# Tuning a minibinder against a Paenibacillus McjB-domain protein

Our target is the microcin J25-processing protein McjB C-terminal domain-containing protein from Paenibacillus.

Target sequence: MSSKTLLFRSFTKQKPAMRKLIIEAFFYLAYARLMNLRPFAKVAEMLNCVKDESAYDRSPVLDPIRLSVAKAIHMTAKHTPWKSECLVTSIAGMIMLERRKIDSTLYLGVARSNSGEMVAHAWLRSGQLYVAGADGIEKYTVVGVFSKRTSEP

Starting binder: GHYYYADNGPRTAAQRRRIAFRERNPDRRPLTEAEARELIKKLTPEERKLLEETHRAFNRDFGTNMSLEEVYELLIDHGQIEERQ

In silico complex, binder last:
Amino acid sequence: MSSKTLLFRSFTKQKPAMRKLIIEAFFYLAYARLMNLRPFAKVAEMLNCVKDESAYDRSPVLDPIRLSVAKAIHMTAKHTPWKSECLVTSIAGMIMLERRKIDSTLYLGVARSNSGEMVAHAWLRSGQLYVAGADGIEKYTVVGVFSKRTSEP
Amino acid sequence: GHYYYADNGPRTAAQRRRIAFRERNPDRRPLTEAEARELIKKLTPEERKLLEETHRAFNRDFGTNMSLEEVYELLIDHGQIEERQ
């Protein structure tokens, strides 16, 4: 059974609100993939990020939204016809949260694999929740921080 | 559940490193591409290897087209290579 067939069946089993988020996630994963073809300085500029961290808040209002975005991206990214790398999923998540007036922080990190090869990873945090790319982040040294602030200080 | 919570105890090592770096470098501004290009010429072999490995990893693993100068600036900003004057 193809991955596109599995995505369609999972989609139809979701509540209407989650179905809308999955459609949105598909769009922003495509958009983020296209953005990644540009120089990264241009990507950061287009996202209007600052080089700082967003707040580590816990919120009974915002946390359910953060989790719904995370779920929608997770469900969608493994079924896209293009590679949805950790950076692509993180950018898509950041944009979806921004549309909902929710701050987030994108991290870029590096580590050494077992063979000694340098490997890179990206992940997204909003409040105290990791929205994308959370697996195994402890082993990475952070070498980039970009936050989306919906309220300027 | 709650499988993606950030750790409250030791706020990520990344956050602590960034705070420390900012405290030691409060007036730092980003390098221009031209400034970065000139400073890259002065790197030790070990620093150049780190820069080149990170640059390849970023573009391979992120699917990006980052310049060497952009990666150099990130490594400086996060204390992985000492900034030269």
């Amino acid at each position: 059974m193809s991955s596109k067939t599995l995505l369609f069946r999972s989609f139809t089993k979701q509540k209407p609100a989650m179905r809308k988020l999955i459609i949105e996630a598909f769009f922003y994963l495509a958009y983020a993939r296209l953005m990644n073809l540009r120089p990264f300085a241009k990507v950061a500029e287009m996202l209007n990020c600052v080089k700082d961290e967003s707040a580590y808040d816990r919120s009974p209002v915002l946390d359910p939204i953060r989790l719904s975005v995370a779920k929608a991206i997770h469900m969608t990214a493994k079924h896209t016809p293009w590679k949805s790398e950790c950076l692509v999923t993180s950018i898509a998540g950041m944009i979806m949260l921004e549309r909902r007036k929710i701050d987030s922080t994108l991290y870029l990190g590096v580590a050494r694999s077992n063979s000694g090869e340098m490997v890179a990873h990206a992940w997204l945090r909003s409040g105290q929740l990791y929205v994308a790319g959370a697996d195994g982040i402890e082993k990475y040294t952070v070498v980039g921080v970009f936050s989306k602030r919906t309220s300027e200080p | 559940g709650h499988y993606y919570y950030a750790d409250n105890g030791p706020r990520t090592a990344a956050q602590r490193r960034r705070i420390a770096f900012r405290e030691r470098n409060p007036d730092r501004r980003p390098l221009t591409e031209a400034e970065a290009r000139e400073l890259i010429k002065k790197l030790t072999p070990e620093e150049r290897k780190l820069l080149e490995e990170t640059h390849r990893a970023f573009n391979r693993d992120f699917g990006t087209n980052m310049s060497l100068e952009e990666v150099y600036e990130l490594l400086i900003d996060h204390g992985q290579i000492e900034e030269r004057q």

Every structure and binding outcome here is computed rather than measured.

## 1. Phe62 to Trp, Leu74 to Val

We look first at the binder mutations Phe62 to Trp and Leu74 to Val. The predicted call: binding is sharply reduced. Originally, Phe62 nestles among target Cys86, Leu87, Leu108 and Ala120 through Ala122, while Leu74 rests against target Phe146. The mutant cannot be placed reliably, so we have no new contacts to read. Tryptophan may overfill the pocket, or valine may fall short of its partner. The starting binder remains our working design.

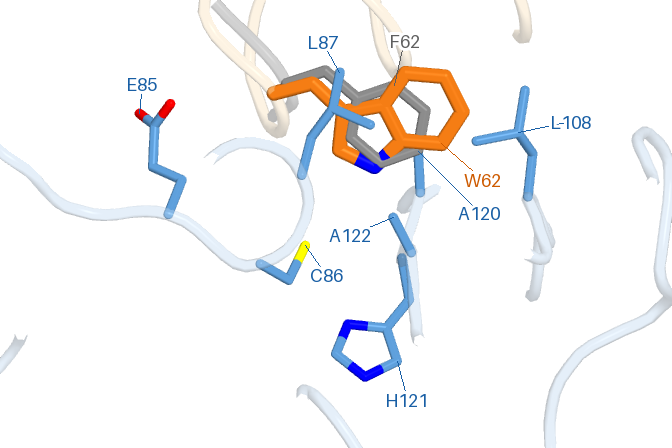
Phe62 to Trp near target Leu87, Leu108 and His121, with the old side chain gray, the new one orange and target residues blue. These views use one predicted model apiece and draw its polar contacts as dashes; some don't hold up in repeat predictions, and the text doesn't count them.

## 2. Asn8 to His, Glu70 to Asp

With Asn8 to His and Glu70 to Asp, the binder is expected to bind about as tightly. In the opening loop, histidine turns a glancing contact with target Gln128 into a hydrogen bond. In helix 4, the shorter aspartate loses glutamate's hydrogen bond to the backbone of target Ala41. Perhaps gain and loss cancel. We keep neither.

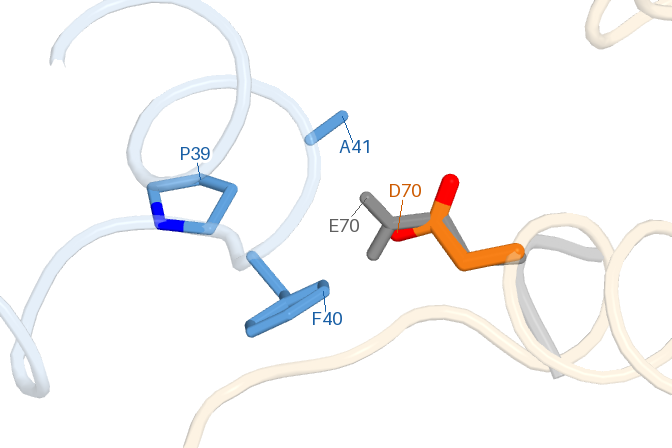
Glu70 to Asp beside target Pro39, Phe40 and Ala41.

## 3. Ile19 to Arg, Phe62 to Leu

Honestly, the mutant with Ile19 to Arg and Phe62 to Leu looks like an improvement in the prediction. Position 19, in helix 1, has no consistent partner before or after. Leu62, ending helix 3, stays in the pocket but no longer reaches target Cys86 or Leu108. Just beyond it, binder Gly63 and Asn65 gain backbone hydrogen bonds to target Asn36 and Phe40. A smaller side chain may let that loop settle, though we cannot separate the mutations. Both enter the working design.

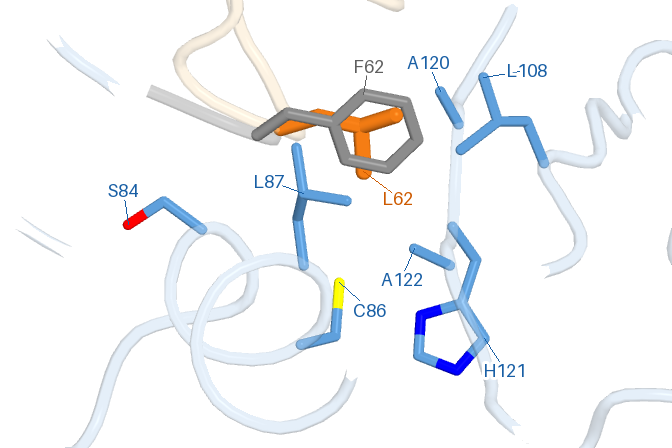
Phe62 to Leu among target Cys86, Leu87, Leu108 and His121.

## 4. Tyr5 to Arg, Asn8 to Pro

For the mutant with Tyr5 to Arg and Asn8 to Pro, predicted affinity holds steady. Tyr5 lies against target Arg58, Gln128 and Leu129; arginine instead pairs with the backbone of target Tyr130 and forms a salt bridge with Glu138. Pro8 meets target Tyr56 and Gln128, where asparagine has no lasting contact. The loop seems to trade one grip for another, and the working design stands.

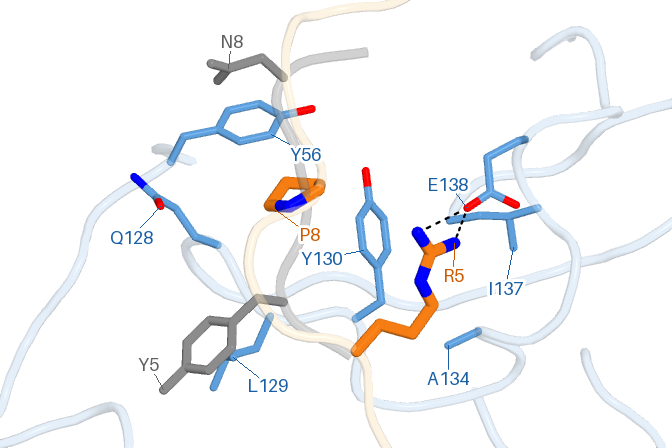
Tyr5 to Arg and Asn8 to Pro, with target Tyr56, Gln128, Tyr130 and Glu138.

## 5. Thr64 to Phe, His78 to Tyr

Next come Thr64 to Phe and His78 to Tyr. The predicted call: essentially no change in binding. In the loop after helix 3, phenylalanine keeps threonine's contact with target Phe40 and adds Leu87 and Leu108. In helix 4, Tyr78 leaves target Val142 and hydrogen-bonds to the backbone of Val145. These look like sensible additions, and the contacts don't explain why they bring no benefit. We carry neither forward.

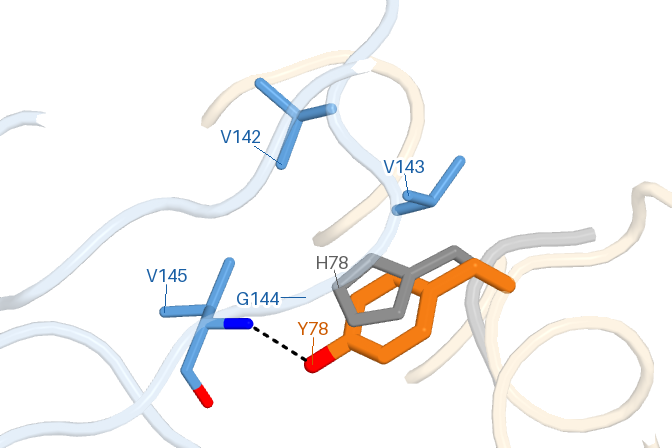
His78 to Tyr along target Val142 through Val145.

## 6. Glu53 to Asn, Leu75 to Gln

With its Glu53 changed to Asn and Leu75 to Gln, the binder is expected to bind less tightly. Neutral asparagine in helix 3 loses the salt bridge to target Arg112 and only grazes Met118. Polar glutamine in helix 4 gives up leucine's hydrophobic contact with target Val143. Either loss could be responsible, and both original residues stay.

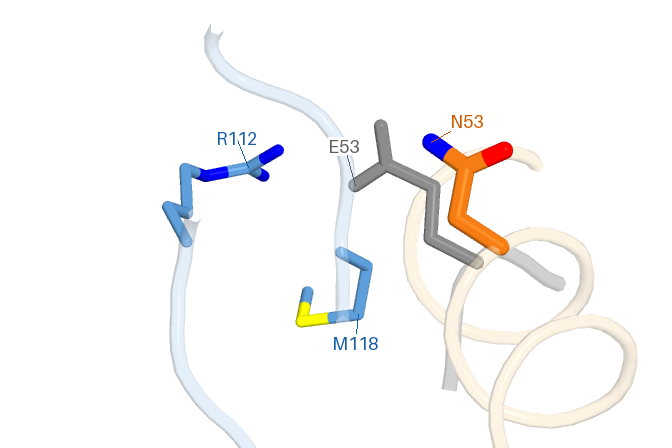
Binder Glu53 to Asn beside target Arg112 and Met118.

## 7. Tyr5 to Arg, Ala14 to Ser

The mutant with Tyr5 to Arg and Ala14 to Ser looks like a step forward, as modelled. Where alanine simply touches target Val142, serine hydrogen-bonds to its backbone and contacts Thr141. Nearby in helix 1, Gln15 gains hydrogen bonds to target Trp123 and Tyr130, and binder Arg18 pairs with target Asp52. Arg5 gives up tyrosine's contacts without finding stable replacements. Since it also appears in the neutral mutant 4, serine is the likelier contributor, but that is an inference. We keep both.

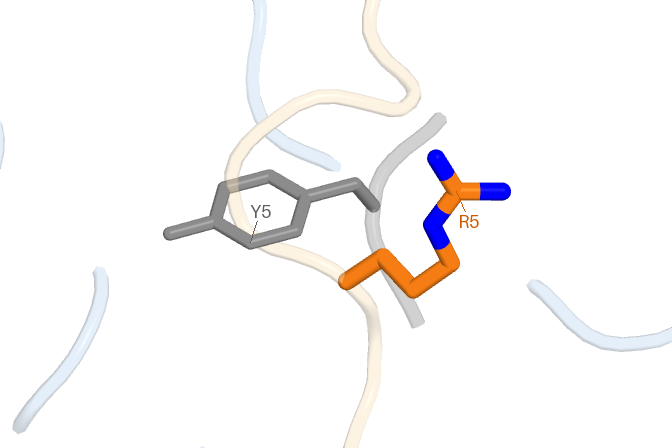
Tyr5 to Arg, with the old binder laid onto the new pose and no target residue close enough to draw.

## 8. Leu50 to Glu, Met66 to Arg

For Leu50 to Glu with Met66 to Arg, predicted affinity declines steeply. Position 50 swaps a faint contact with target Met118 for a salt bridge to Arg112. Arg66 stays against target Phe40 and bonds to the backbone of Arg38. Yet binder Glu53 loses target Met118, and binder Phe58 loses target Ala120. Replacing hydrophobic residues with charged ones may unsettle helix 3, despite the new bonds. We discard the pair.

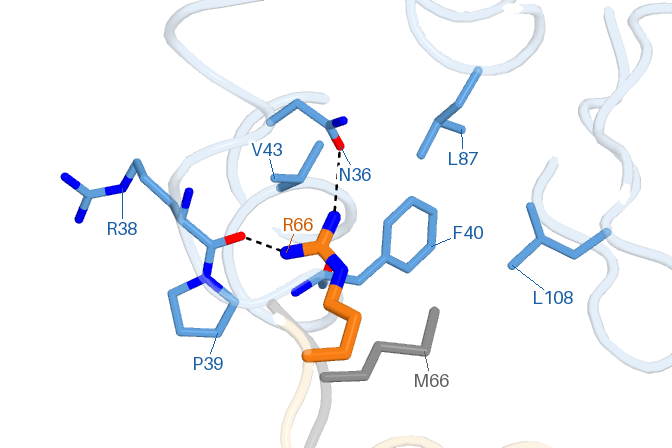
Met66 to Arg near target Arg38, Pro39 and Phe40.

## 9. Gln15 to Trp, His78 to Tyr

Now take Gln15 to Trp and His78 to Tyr. The predicted call: reduced binding. Gln15 hydrogen-bonds to target Tyr56, Trp123 and Tyr130; tryptophan forfeits those bonds and leans on target Glu53 and Val145. Tyr78 again reaches the Val145 backbone. That tyrosine is tolerated in mutant 5, so suspicion falls on the loss of glutamine's amide network. The working design is unchanged.

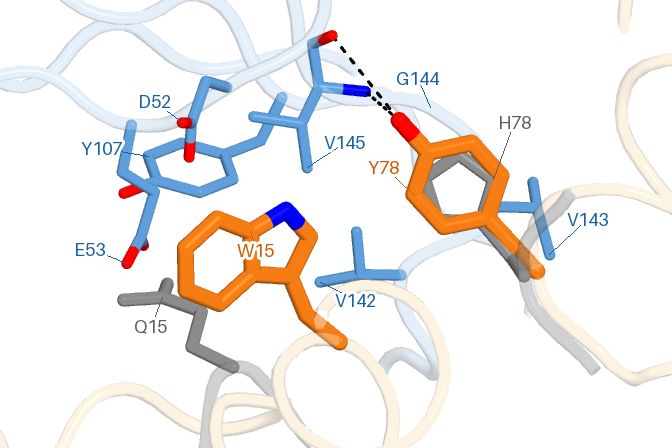
Gln15 to Trp and His78 to Tyr, with target Glu53, Tyr107 and Val142 through Val145.

## 10. Ser14 to Glu, His78 to Leu

With Ser14 to Glu and His78 to Leu, we expect binding to be about as tight as before. Glu14 lets go of target Thr141 and Val142, while Leu78 keeps target Val142 and Val143 but loses Gly144. New contacts in the opening loop, including a backbone pairing of binder Asp7 with target Gln128, may compensate. So serine appears replaceable in this setting, but we adopt neither mutation.

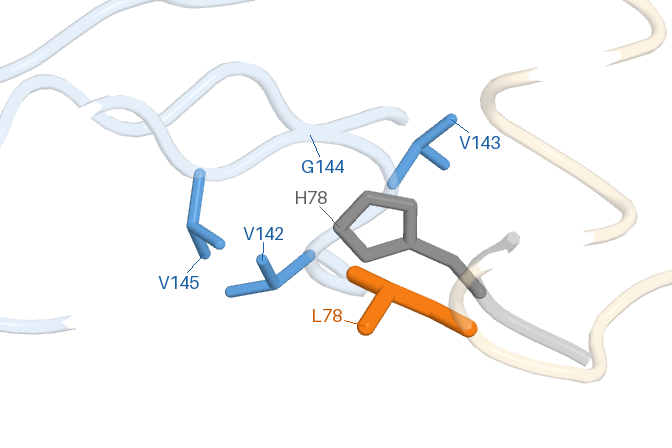
His78 to Leu beside target Val142 through Val145.

## 11. Ala57 to Leu, Arg60 to Pro

Frankly, Ala57 to Leu with Arg60 to Pro looks like a big step backward in the prediction. Leu57 adds target Ala120 to alanine's partners, Met118 and Val119. Pro60, however, loses the salt bridge to target Glu117 and the hydrogen bond to the Met118 backbone, and binder Asp61 releases target Ala120. Proline has no backbone hydrogen to donate and plausibly distorts helix 3. We leave both behind.

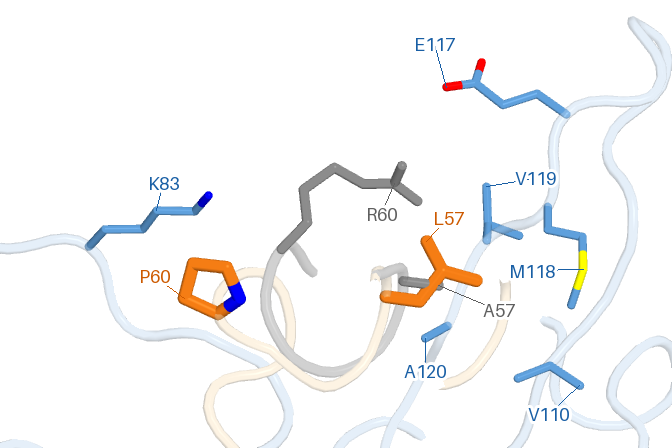
Ala57 to Leu and Arg60 to Pro along target Glu117 through Ala120.

## 12. Asn8 to Pro, His78 to Asn

For the mutant with Asn8 to Pro and His78 to Asn, predicted affinity improves. Asn8 only skims the target, whereas proline's ring sits against target Arg58, Gln128 and Leu129. Those are Tyr5's former partners, so proline may fill a vacancy, although it brings no gain in mutant 4. Asn78 covers less of the strand than histidine but hydrogen-bonds to the backbone of target Val143. Binder Arg5 also engages target Ala134 and Ile137. Credit goes to the pair, and both join the working design.

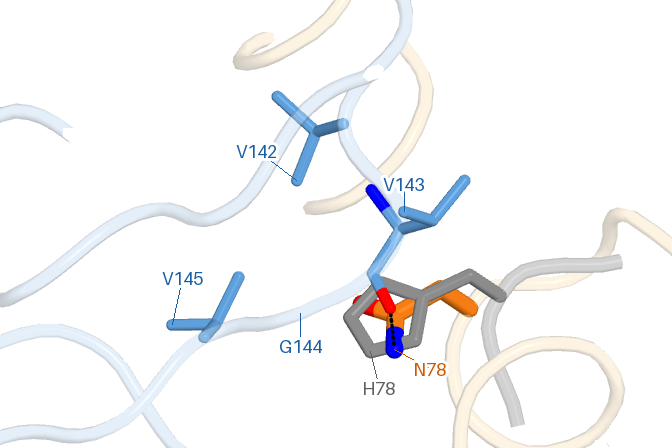
His78 to Asn next to target Val142 through Val145.

## 13. Arg11 to Asp, Asn65 to Ser

We turn to Arg11 to Asp and Asn65 to Ser, both in loops. The predicted call: weaker binding. Arg11 forms a salt bridge with target Glu53 and contacts Tyr56; aspartate loses both, and its charge may be repelled. Ser65 preserves the backbone pairing with target Phe40 but loses Pro39. The charge reversal seems the likelier cause, and we keep neither.

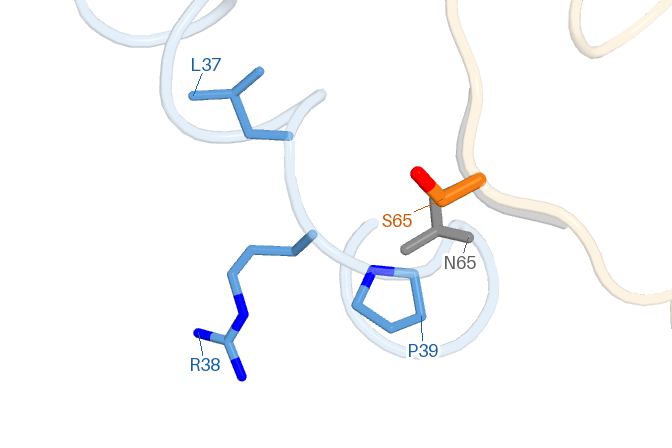
Asn65 to Ser near target Leu37, Arg38 and Pro39.

## 14. Leu62 to Phe, Met66 to Tyr

With Leu62 to Phe and Met66 to Tyr, the binder is expected to bind far less tightly. Phe62 regains target Cys86, Leu108 and Ala122 but loses its backbone hydrogen bond to Asn36. Tyr66, like methionine, touches target Phe40. Farther off, binder Tyr3 loses its backbone pairing with target Gly133 and Ala134. The added rings might crowd each other, though the local contacts hardly explain so large a drop. The working design stands.

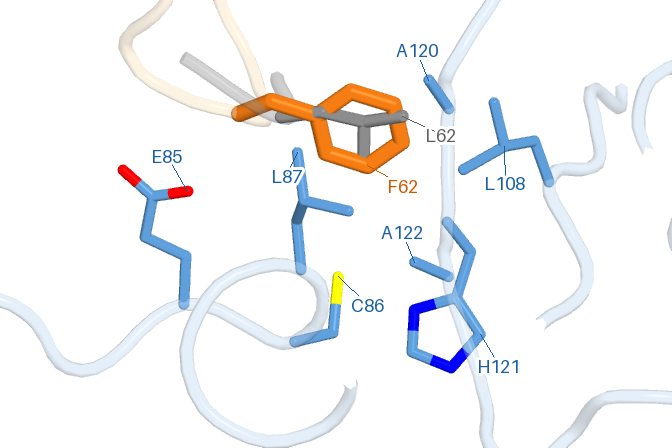
Leu62 to Phe among target Cys86, Leu87, Leu108 and Ala122.

## 15. Ser14 to Met, Arg60 to Lys

As modelled, the mutant with Ser14 to Met and Arg60 to Lys looks like a major setback. Methionine exchanges target Thr141 and the Val142 hydrogen bond for contact with Val145. Lysine keeps the salt bridge to target Glu117 but loses arginine's bond to the Met118 backbone. Binder Tyr3 again comes unpaired. Losing serine is tolerated in mutant 10, so methionine's own placement or the missing guanidinium group may matter more. Neither is retained.

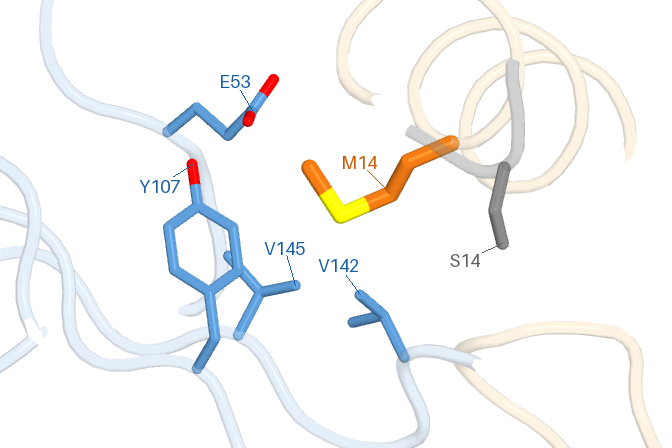
Ser14 to Met near target Val142 and Val145, with the old binder laid onto the new pose.

## 16. Ala6 to Leu, Arg22 to Met

For Ala6 to Leu with Arg22 to Met, computed affinity falls sharply. Alanine hardly meets the target, while leucine reaches target Arg58, Gln128 and Leu129, the patch that binder Pro8 uses. Competition there might explain why Tyr3 loses its backbone pairing. In helix 1, methionine cannot replace arginine's hydrogen bond to the backbone of target Lys51. We set both aside.

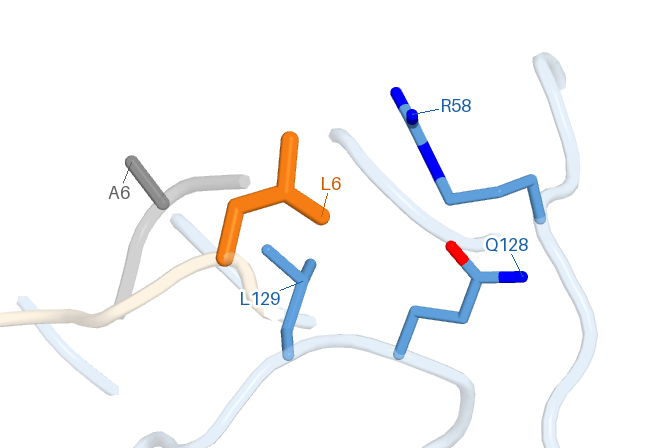
Ala6 to Leu beside target Arg58, Gln128 and Leu129, with the old binder laid onto the new pose.

## 17. Lys42 to Arg, Leu62 to Phe

Consider Lys42 to Arg and Leu62 to Phe. The predicted call: binding is about the same. Position 42, in helix 2, has no regular target partner either way. Phe62 fills more of the pocket and keeps its bond to target Asn36, while binder Gly63 and Thr64 lose contacts. Phenylalanine therefore seems acceptable here. That points toward Tyr66, or the combination, in mutant 14, and cautions against crediting leucine alone in mutant 3. We stay with the working design.

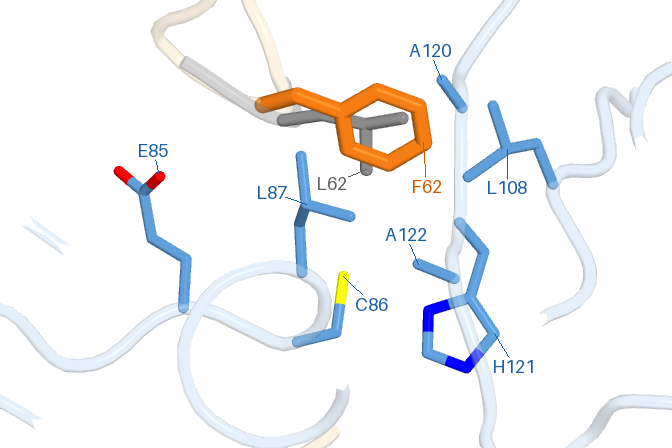
Leu62 to Phe with target Leu87, Leu108 and Ala120 through Ala122.

## 18. Ala6 to Val, Asn65 to Met

With Ala6 to Val and Asn65 to Met, binding is expected to be much weaker. Valine firms up alanine's slight contact with target Leu129, and Met65 keeps the backbone bond to target Phe40 while losing Pro39. Binder Tyr3 is unpaired once more. Extra bulk at position 6 may displace the opening loop, but both mutants lacking Asn65 also fare poorly, so the blame is unresolved. Neither goes forward.

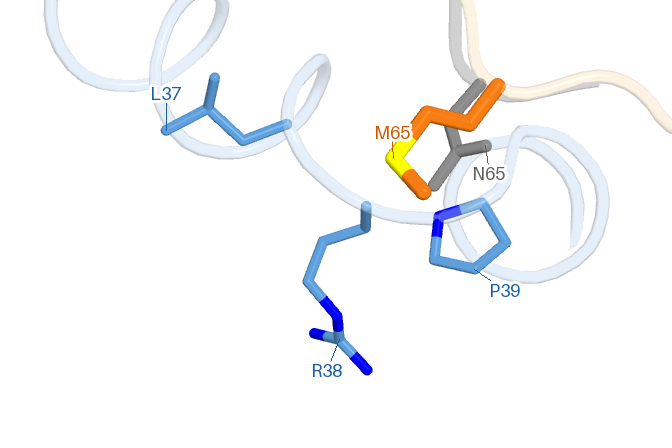
Asn65 to Met near target Leu37, Arg38 and Pro39.

## 19. Tyr4 to Leu, Asp61 to Pro

Honestly, Tyr4 to Leu with Asp61 to Pro looks like a long step backward in predicted binding. Tyrosine's broad ring lies among target Leu67, Ala70, Lys71, His74 and Val131; leucine merely brushes target Tyr130 and Ala134. Pro61 loses aspartate's hydrogen bond to the backbone of target Ala120 and may bend helix 3. Either could be costly, and we reject both.

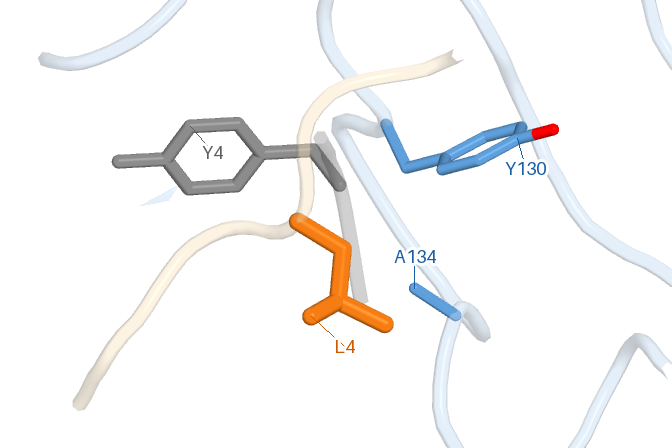
Tyr4 to Leu near target Tyr130 and Ala134, with the old binder laid onto the new pose.

## What this target wants from a binder

The best design overall is mutant 12, carrying Tyr5 to Arg, Asn8 to Pro, Ala14 to Ser, Ile19 to Arg, Phe62 to Leu and His78 to Asn. It is predicted to bind far better than the start, with a confidently modelled interface.

Final binder: GHYYRADPGPRTASQRRRRAFRERNPDRRPLTEAEARELIKKLTPEERKLLEETHRAFNRDLGTNMSLEEVYELLIDNGQIEERQ

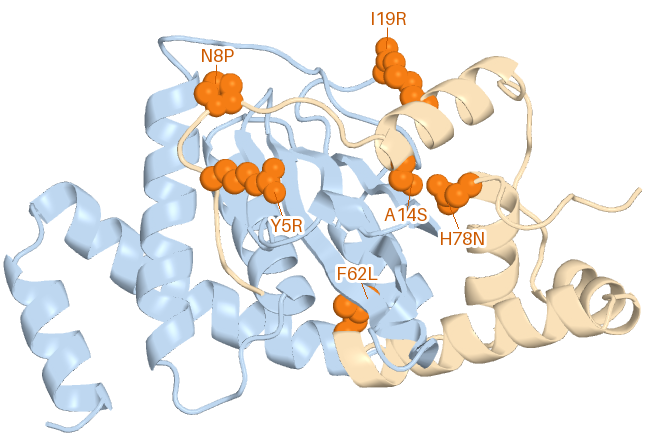
The whole final complex, with the target pale blue, the binder pale orange and side chains that differ from the start as orange spheres.

Because mutations come in pairs, our lessons about single positions are inferences. In the binder's opening loop, the predictions favor an aromatic Tyr4, a small Ala6, proline at 8, and arginines at 5 and 11 facing target Glu138 and Glu53. Loss of Tyr3's backbone pairing repeatedly accompanies large declines. In helix 1, they favor hydrogen-bonding side chains at Ser14, Gln15 and Arg22, although position 14 has some latitude.

Along helix 3, they favor binder Glu53 and Arg60 opposite target Arg112 and Glu117, Asp61 bonding to the target backbone, and hydrophobic residues at 58 and 62, where either leucine or phenylalanine serves at the latter. Beyond that, they favor keeping Asn65, Met66, Leu74 and Leu75. Position 78 is permissive, with asparagine in the best combination.

The predictions argue against proline in helix 3, tryptophan at 15 or 62, more bulk at 6, reversed charge at 11, and charged or polar replacements at 50, 66 and 75. They favor preserving this spread of backbone bonds, matched charges and hydrophobic contacts over simply making side chains larger.